# Minibinder design against a Cytophagales STAS/SEC14 domain-containing protein

Target, a STAS/SEC14 domain-containing protein from Cytophagales (possibly one domain of it): MLYQNERKTFLIEEVILTDPHVSDNQETKIKKALRLYLIGRLTVEEHREGFETYFEMFRDGNYTHAIFDYLKLEYDPPQSRAWFVTSYVPRYGRELKERECYVAVIEPSNMFQKMTTSLIGGSIQKIYNNLHISYFSDIEKGQNWLLKQ

Starting minibinder, 91 residues: DTPLAKKLIFGVLVVLAIQYAFEVKSEVPLSEKYRSLIIKYAPKLVDIFAKYPDSITDSHIDLGLRVIDAFGEAKKTGTFSEEQEKLLDEN

Folding the sequences together gives this model.
Amino acid sequence: MLYQNERKTFLIEEVILTDPHVSDNQETKIKKALRLYLIGRLTVEEHREGFETYFEMFRDGNYTHAIFDYLKLEYDPPQSRAWFVTSYVPRYGRELKERECYVAVIEPSNMFQKMTTSLIGGSIQKIYNNLHISYFSDIEKGQNWLLKQ
Amino acid sequence: DTPLAKKLIFGVLVVLAIQYAFEVKSEVPLSEKYRSLIIKYAPKLVDIFAKYPDSITDSHIDLGLRVIDAFGEAKKTGTFSEEQEKLLDEN
Repeated sequence: MLYQNERKTFLIEEVILTDPHVSDNQETKIKKALRLYLIGRLTVEEHREGFETYFEMFRDGNYTHAIFDYLKLEYDPPQSRAWFVTSYVPRYGRELKERECYVAVIEPSNMFQKMTTSLIGGSIQKIYNNLHISYFSDIEKGQNWLLKQ
Repeated sequence: DTPLAKKLIFGVLVVLAIQYAFEVKSEVPLSEKYRSLIIKYAPKLVDIFAKYPDSITDSHIDLGLRVIDAFGEAKKTGTFSEEQEKLLDEN
């Protein structure tokens, strides 16, 4: 685990993407992704510290593939999501504008949070043409999509 | 930066403000005065978005952020500051 906060509501790890149907000549395209987890009920401070740490790791590690794992997310404050869309994405998205980035979002089970997550991601993609975001009900599907990117 | 970007960002803020209004109204013991301010203001953001979707300004985005911050403060403390009351009551 590259990062975990005290309450373990925000985690970051590196994931090695492998295709279970890969041939030997395709192994040279091994991809790695930086996976974050939102778990349980986050505070504003936990959300902000975690995402700021994630961006620094993503930028400095030269990642292009991301996994936003929201499967166990129960609640994050609307104030945090407002900060994310108005401050976090614009500021950090511009720093990576020359980098084609692919984000697999593992959707939360809560219907309202699923809807707002999709709205935010859809809006981001329309604003930043170098950020490609797709949504999945499980990690395996998200990883398979990322491998093709 | 662009009119499309401002429209999309403000639309997200409107949805988040509505979410927060319901959350605070249902979970926080508030005075009837403060409940009134919350109920009054969420529709106002929707009205701005419905009337001016292609001419959203930085002032509209700032307004949305300040409203969300006021609702966050109400959830945390059960009150609004004088500045926040003025903001919610003026419009």

The site was mostly helical. Along binder helix 1, Ala5, Leu8 and Ile9 gathered around target Ile127, while Val12 and Val15 covered the hydrophobic patch at target Leu119 and Ile120. Binder Leu13, Leu16, Gln19 and Tyr20 continued across target Thr86, Ala82, Arg81 and Pro78. From binder helix 3, Leu65, Ile68 and Asp69 met the strip formed by target Thr86, Ala82 and Gln79. Binder Glu23 and Lys75 both hydrogen-bonded to Tyr75 in a target loop.

All structures here were predicted, and the binding outcomes were computed from them rather than measured.

1. Our calculations indicated that Leu8Ile, Gln19Glu and Ser59Asp together disfavored complex formation relative to the starting design, which remained the baseline. Binder Glu19 gained a salt bridge to target Arg81 and packing against Phe112. However, Ile8 lost the leucine's contacts with target Lys126 and Ile127, and binder Val12 lost target Ile120. Position 59 stayed off the interface. The lost packing probably outweighed the new charge pair.

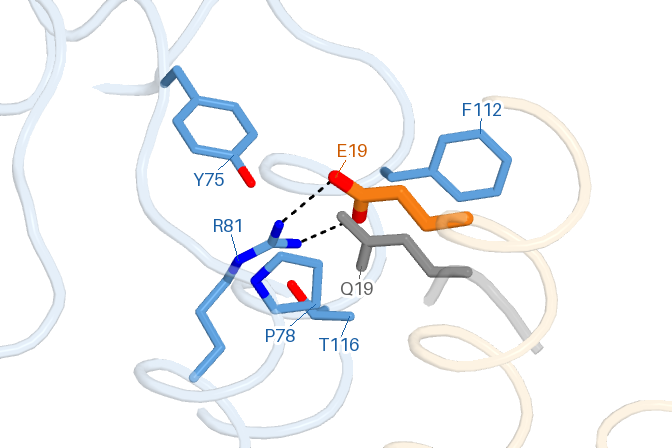
Gln19Glu near target Pro78, Arg81 and Phe112, with the old side chain gray, the new one orange and target residues blue. Here and below, any dashes link polar atoms that lie close in one sampled model; the description keeps to bonds found in a majority of the models.

2. Judged against the baseline, the Thr2Ser, Val12Ile, Ala50Arg mutant had a firmer predicted hold on the target, and it became the new baseline. Binder Ile12 kept the contacts with target Leu119 and Ile120 and, being one carbon larger, also reached Val85. Positions 2 and 50 made no stable target contact. Better filling of this hydrophobic patch was a plausible cause, although Val12Ile was not tested alone.

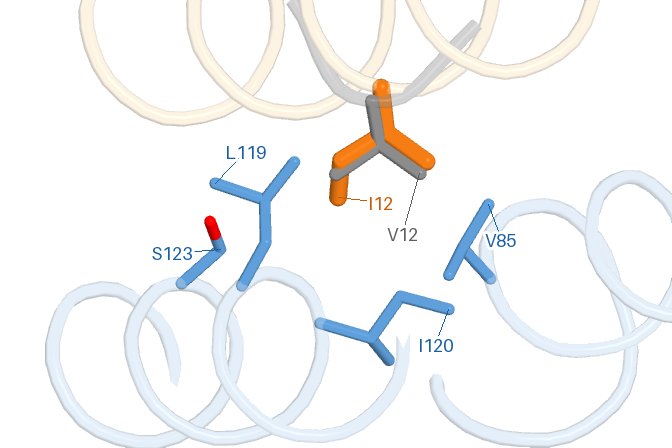
Val12Ile among target Val85, Leu119, Ile120 and Ser123.

3. When Ile9Glu, Ile12Val and Ile61Met were present, the binder's hold was predicted to loosen greatly, so the baseline stood. No reliable complex emerged. Previously, binder Ile9 had grazed target Val85, Thr86 and Ile127, and binder Ile61 had brushed target Thr86. A carboxylate beside this largely nonpolar surface may have compounded the shortening of residue 12.

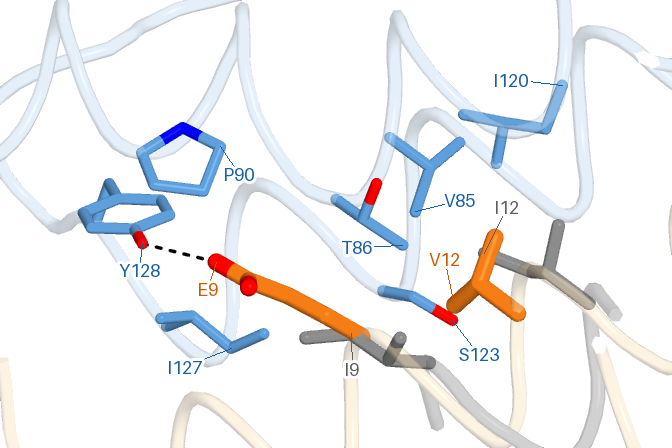
Ile12Val and Ile9Glu with target Val85, Thr86, Ile120 and Ile127.

4. The Val15Ile, Asp69Pro mutant was set against the baseline, and its computed binding was far inferior. It could not be placed with confidence and was dropped. Binder Val15 had rested on target Leu119, and binder Asp69 had hydrogen-bonded to target Gln79. Proline cannot make that side-chain bond and may also have distorted helix 3.

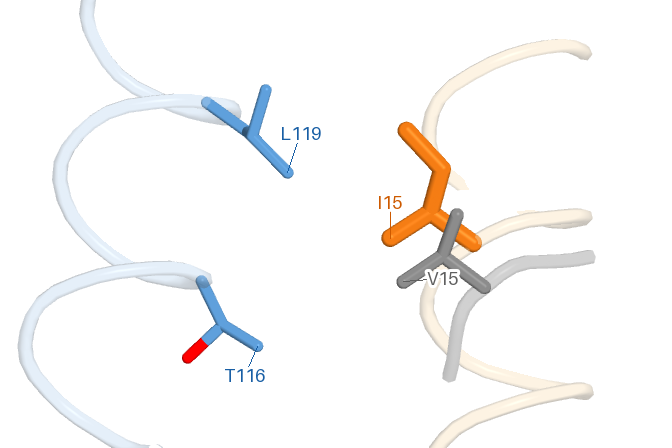
Val15Ile beside target Thr116 and Leu119.

5. With Ala5Lys, Ile9Tyr and Leu16Met, the modelled hold loosened sharply, and none was kept. Binder Ala5 and Ile9 had sat by target Ile127, and binder Leu16 against target Pro78, Arg81 and Ala82. The larger side chains at 5 and 9 might have crowded the interface, but the mutant's placement was too uncertain to tell.

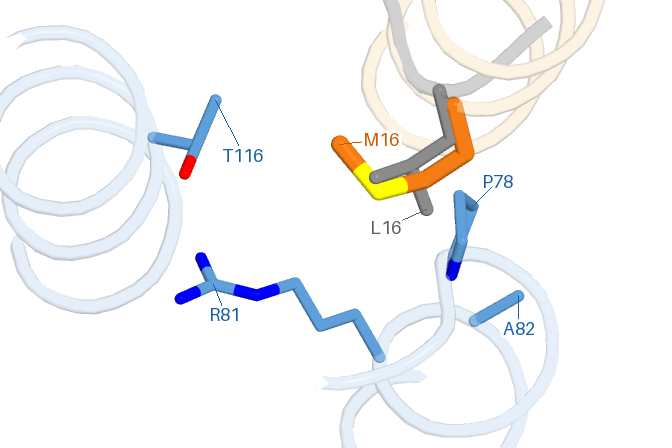
Leu16Met with target Pro78, Arg81, Ala82 and Thr116.

6. Evaluating Tyr20Trp, Glu23Arg and Leu65Ala suggested much poorer predicted binding, leaving the baseline in place. There was no dependable bound structure. The original residues had contacted target Pro78, Tyr75 and Ala82/Thr86, respectively. A bulkier ring, a charge-reversed hydrogen-bond partner and a truncated leucine could each have contributed.

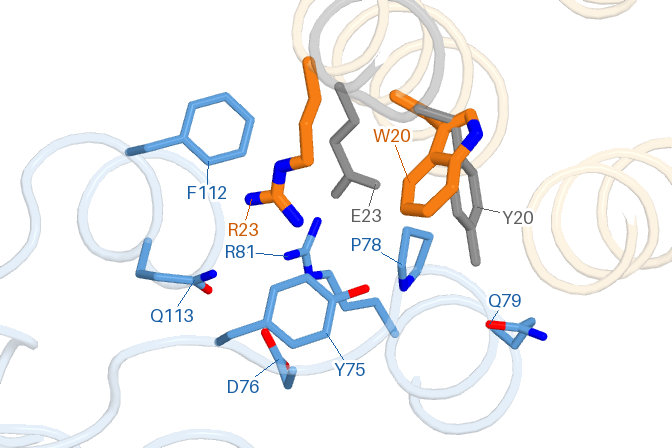
Tyr20Trp and Glu23Arg near target Tyr75, Pro78, Gln79 and Arg81.

7. Calculations indicated that Ile68Val with Lys76Tyr disfavored complex formation, and the pair was discarded. Binder Val68 still touched target Gln79 and added Ala82, while position 76 made no lasting contact. Nearby, binder Leu65 lost its packing against target Thr86, so a small change in how helix 3 sat may have been responsible.

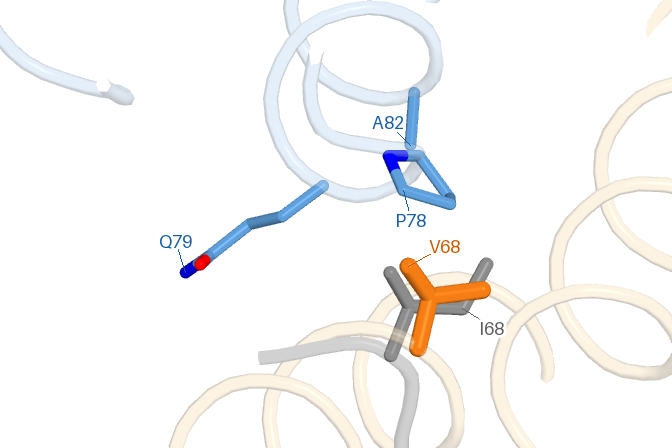
Ile68Val beside target Pro78, Gln79 and Ala82.

8. Compared with the baseline, the Leu16Lys, Leu65Met mutant had a far looser predicted hold and was not retained. Its position on the target was unresolved. Binder Leu16 had lain against target Pro78, Arg81 and Ala82, and binder Leu65 against target Ala82 and Thr86. Lysine at 16 would bring a positive charge into a packed region beside an arginine, a likely penalty.

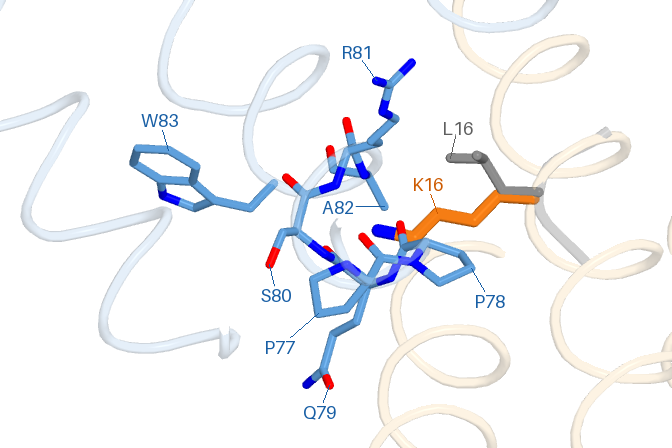
Leu16Lys, laid onto the earlier design's pose, with target Pro78, Arg81 and Ala82.

9. With Ala5Val, Leu65Arg and Lys76Arg in place, the hold was expected to stay about the same, and the baseline was unchanged. Binder Val5 still met target Ile127, and binder Arg76 only grazed target Gln79. Binder Arg65 preserved the packing against target Ala82 and Thr86 and added hydrogen bonds to Thr86 and Ser87. Its aliphatic stem apparently stood in for leucine, though the mutant gained nothing overall.

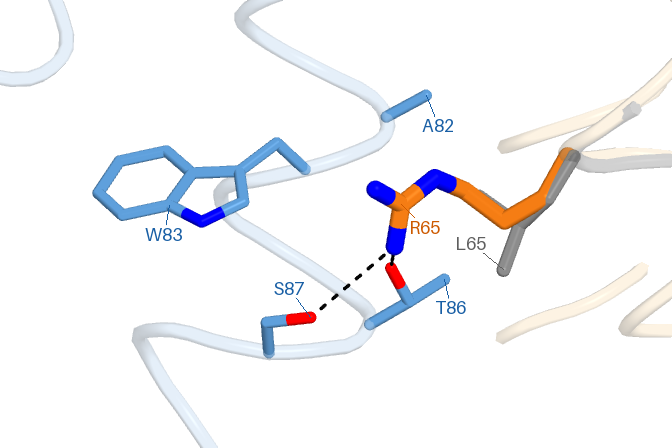
Leu65Arg with target Ala82, Trp83, Thr86 and Ser87.

10. The Asp1Met, Gly64Ala mutant was compared with the baseline, and its predicted binding was superior, so both mutations were carried forward. Neither position made steady contact with the target before or after, leaving the gain unexplained by contacts. Alanine favors helices more than glycine does and may have steadied helix 3.

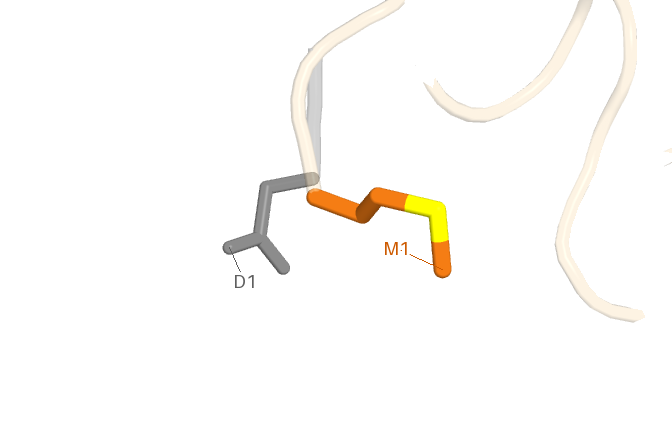
Asp1Met, with no target residue close enough to be drawn.

11. With Ala5Gln, Glu23Leu and Leu65Pro, the computed hold weakened greatly, and the baseline stayed. No trustworthy arrangement of the two chains was found. Leucine at 23 could not reproduce the glutamate's hydrogen bond to target Tyr75, and proline risked bending helix 3 where it met target Thr86. Glutamine at 5 would also put a polar group by target Ile127.

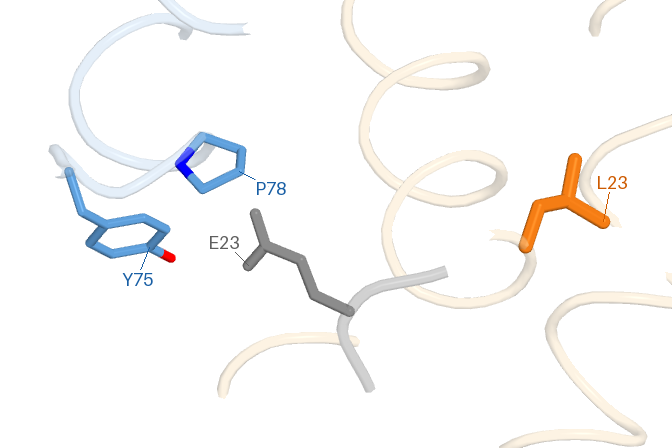
Glu23Leu, laid onto the earlier design's pose, with target Tyr75 and Pro78.

12. Modelling Leu13Ser with Tyr20Phe suggested much poorer binding, and neither was adopted. The complex was too uncertain to read. Serine would remove most of the nonpolar surface that binder Leu13 had laid against target Ala82 and Thr86. Phenylalanine kept the ring that had met target Pro78 and Gln79, making it seem the milder change, though the missing hydroxyl could have mattered.

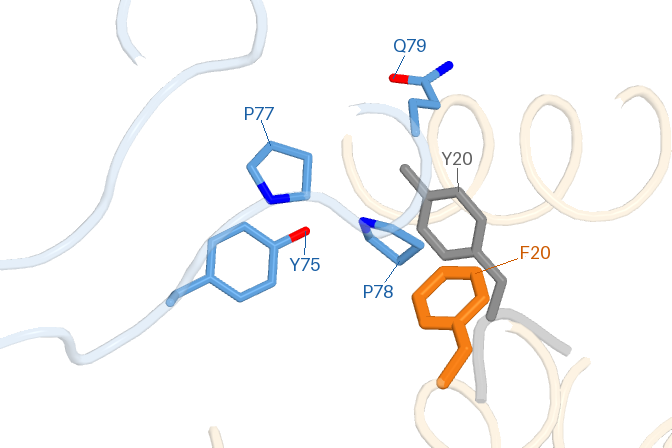
Tyr20Phe near target Tyr75, Pro77, Pro78 and Gln79.

13. Our calculations indicated that Ala5Val, Tyr20Leu and Glu23Met strongly disfavored complex formation. The mutant lacked a credible binding mode and was set aside. Because Ala5Val had been tolerated in mutant 9, suspicion fell on losing the aromatic ring against target Pro78 and Gln79, the hydrogen bond to target Tyr75, or both.

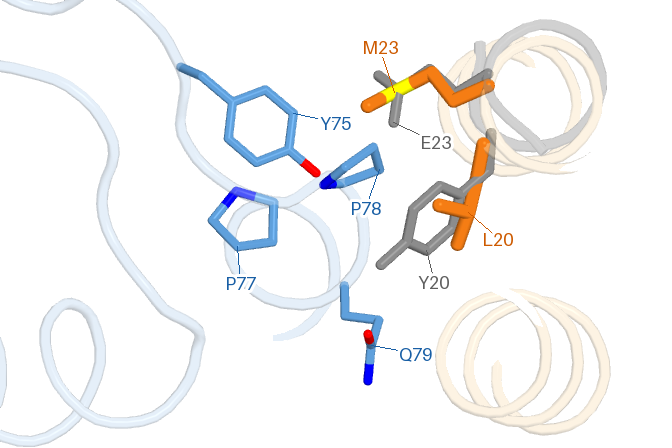
Tyr20Leu and Glu23Met with target Tyr75, Pro78 and Gln79.

14. Judged against the baseline, the Leu4Glu, Ile12Val, Tyr20His mutant had a much looser predicted hold and went no further. Binder Val12 kept target Val85 and Leu119 but lost Ile120 and Ser123, while binder His20 kept target Pro78 but lost Gln79. Position 4 gave up a faint contact with target Lys126. Binder Ile9 gained packing against target Val85, apparently too little to offset the smaller side chains.

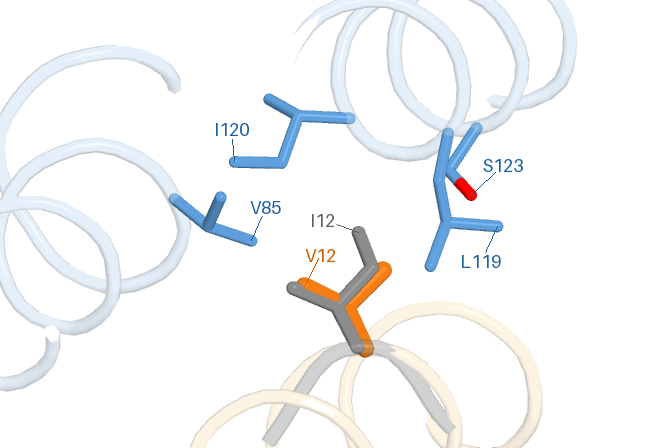
Ile12Val among target Val85, Leu119, Ile120 and Ser123.

15. Once Val15Phe, Leu16Phe and Tyr20Arg were present, the hold was predicted to loosen severely, so the baseline was kept. No new contacts could be assigned reliably. The two phenyl rings may have been too bulky against target Leu119 and Ala82, while arginine removed the aromatic face that had rested on target Pro78.

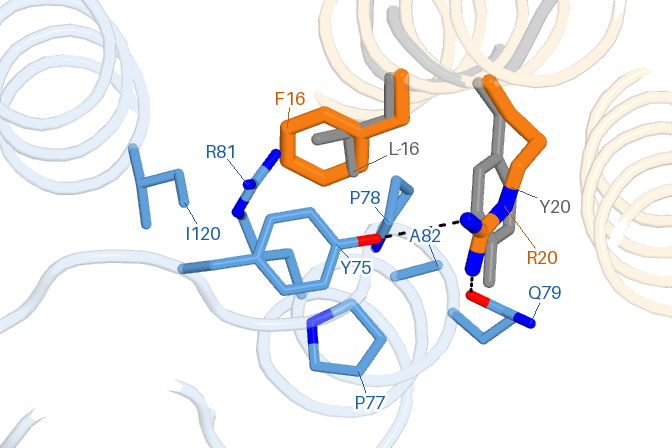
Leu16Phe and Tyr20Arg near target Pro78, Gln79, Arg81 and Ala82.

16. Set against the baseline, the Lys25Ser, Pro43Gly, Arg66Lys mutant showed superior computed binding and replaced it. The mutations lay in binder helices 1, 2 and 3, respectively, and none of the old or new residues engaged the target consistently. The contacts did not explain the gain, though an indirect effect on the binder's fold was possible.

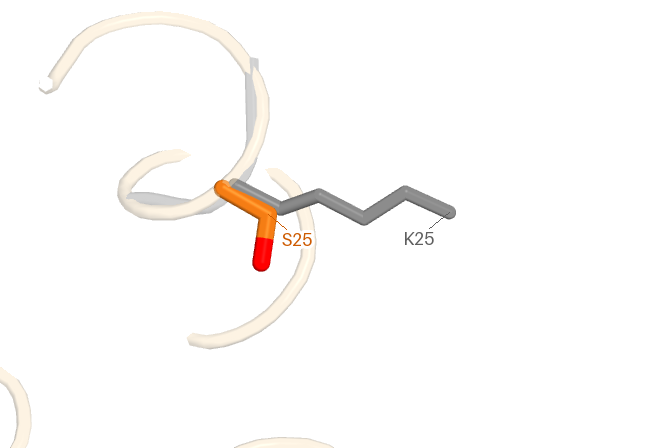
Lys25Ser, with no target residue near enough to show.

17. With Leu13Asp and Leu65Tyr, the predicted hold slackened greatly, and both were rejected. The mutant had no well-defined place on the target. Both binder leucines had packed against target Thr86, with Leu13 also covering target Ala82. Burying aspartate there would probably be costly, and the tyrosine may have fitted poorly too.

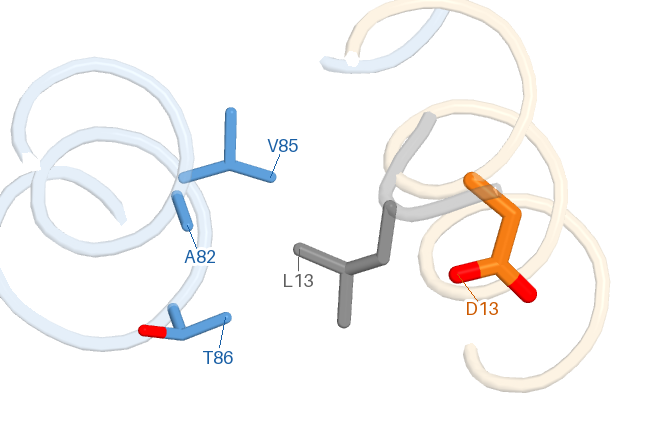
Leu13Asp beside target Ala82, Val85 and Thr86.

18. Assessment of Ala5Met, Ile12Val and Glu23Ile pointed to much poorer predicted binding, and the baseline remained. The binder shifted: residue 23 left target Tyr75 for Ile127, residue 5 lost contact, and Val12 only brushed target Met115. Binder Leu16, Leu65 and Ile68 lost target Ala82, Thr86 and Gln79, respectively. Removing a polar anchor while altering the hydrophobic face may have let the binder settle differently.

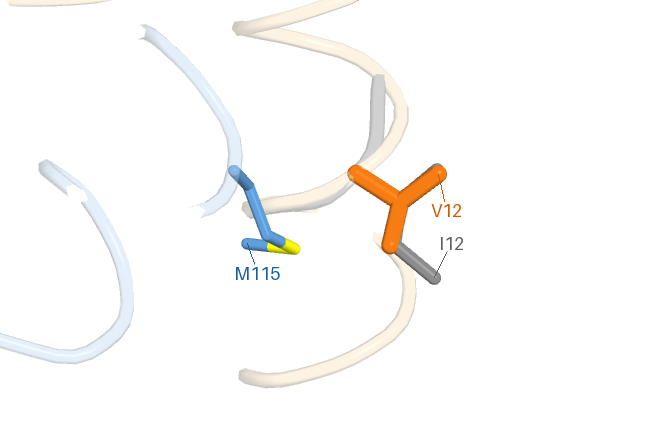
Ile12Val near target Met115, with the old binder laid onto the new pose.

19. Calculations indicated that Tyr20Thr, Leu65Met and Ile68Leu disfavored complex formation, so they were not kept. Binder Thr20 retained target Pro78 but lost Gln79, and binder Met65 traded target Thr86 for Ala82. Binder Leu68 only skimmed target Pro78 and Ala82, whereas isoleucine had packed against Gln79 and Ala82. Thinner coverage of this target helix was the likely cost.

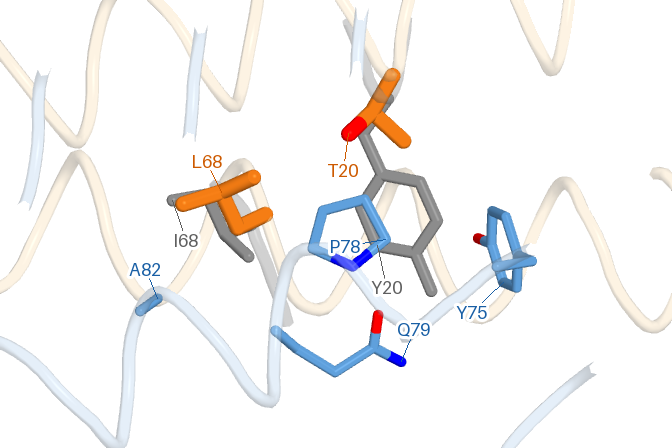
Tyr20Thr and Ile68Leu with target Tyr75, Pro78, Gln79 and Ala82.

The best design overall was mutant 16: MSPLAKKLIFGILVVLAIQYAFEVSSEVPLSEKYRSLIIKYAGKLVDIFRKYPDSITDSHIDLALKVIDAFGEAKKTGTFSEEQEKLLDEN

It carried Asp1Met, Thr2Ser, Val12Ile, Lys25Ser, Pro43Gly, Ala50Arg, Gly64Ala and Arg66Lys. Its predicted binding was far better than that of the starting design, and its interface was modelled with confidence. Of the mutated residues, only Ile12 made steady contact with the target.

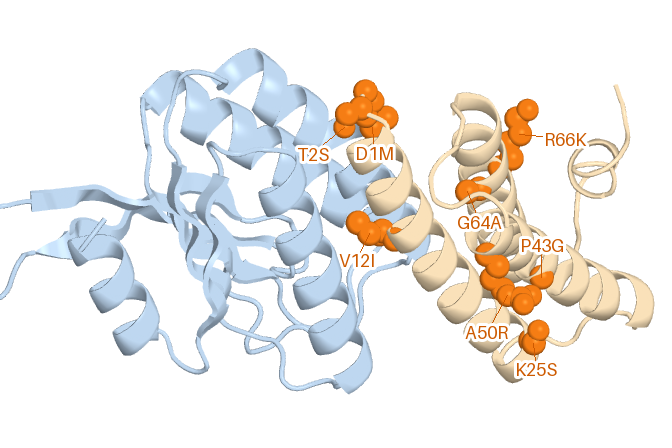
The final complex, with the target pale blue, the binder pale orange and side chains that differ from the start as orange spheres.

Taken together, the predictions favored an aliphatic face on binder helix 1. At its center was Ile12, spanning target Val85, Leu119, Ile120 and Ser123. Around it, binder Leu8 and Ile9 lay against target Ile127, binder Val15 against target Leu119, and binder Leu13 and Leu16 around target Ala82. A small residue, alanine or valine, suited position 5. Further along, the favored designs kept Tyr20 against target Pro78 and Gln79, and Glu23 hydrogen-bonded to target Tyr75. Every mutant that replaced either fared worse, though always alongside other mutations.

On binder helix 3, the predictions favored a side chain at 65 that reached target Thr86, whether leucine or arginine, along with Ile68 packing against target Gln79 and Ala82, and Asp69 hydrogen-bonding to that glutamine. Binder Lys75 kept its bond to target Tyr75 despite the like charge of nearby target Arg41, and was never varied.

The predictions disfavored combinations that put charged or small polar residues at binder positions 9, 13 or 16, aromatic bulk at 9, 15 or 16, valine back at 12, or proline in helix 3. Since no mutation was tested alone, these preferences remained inferences. They pointed toward preserving the existing packing, enlarging it only modestly, and exploring positions outside the interface.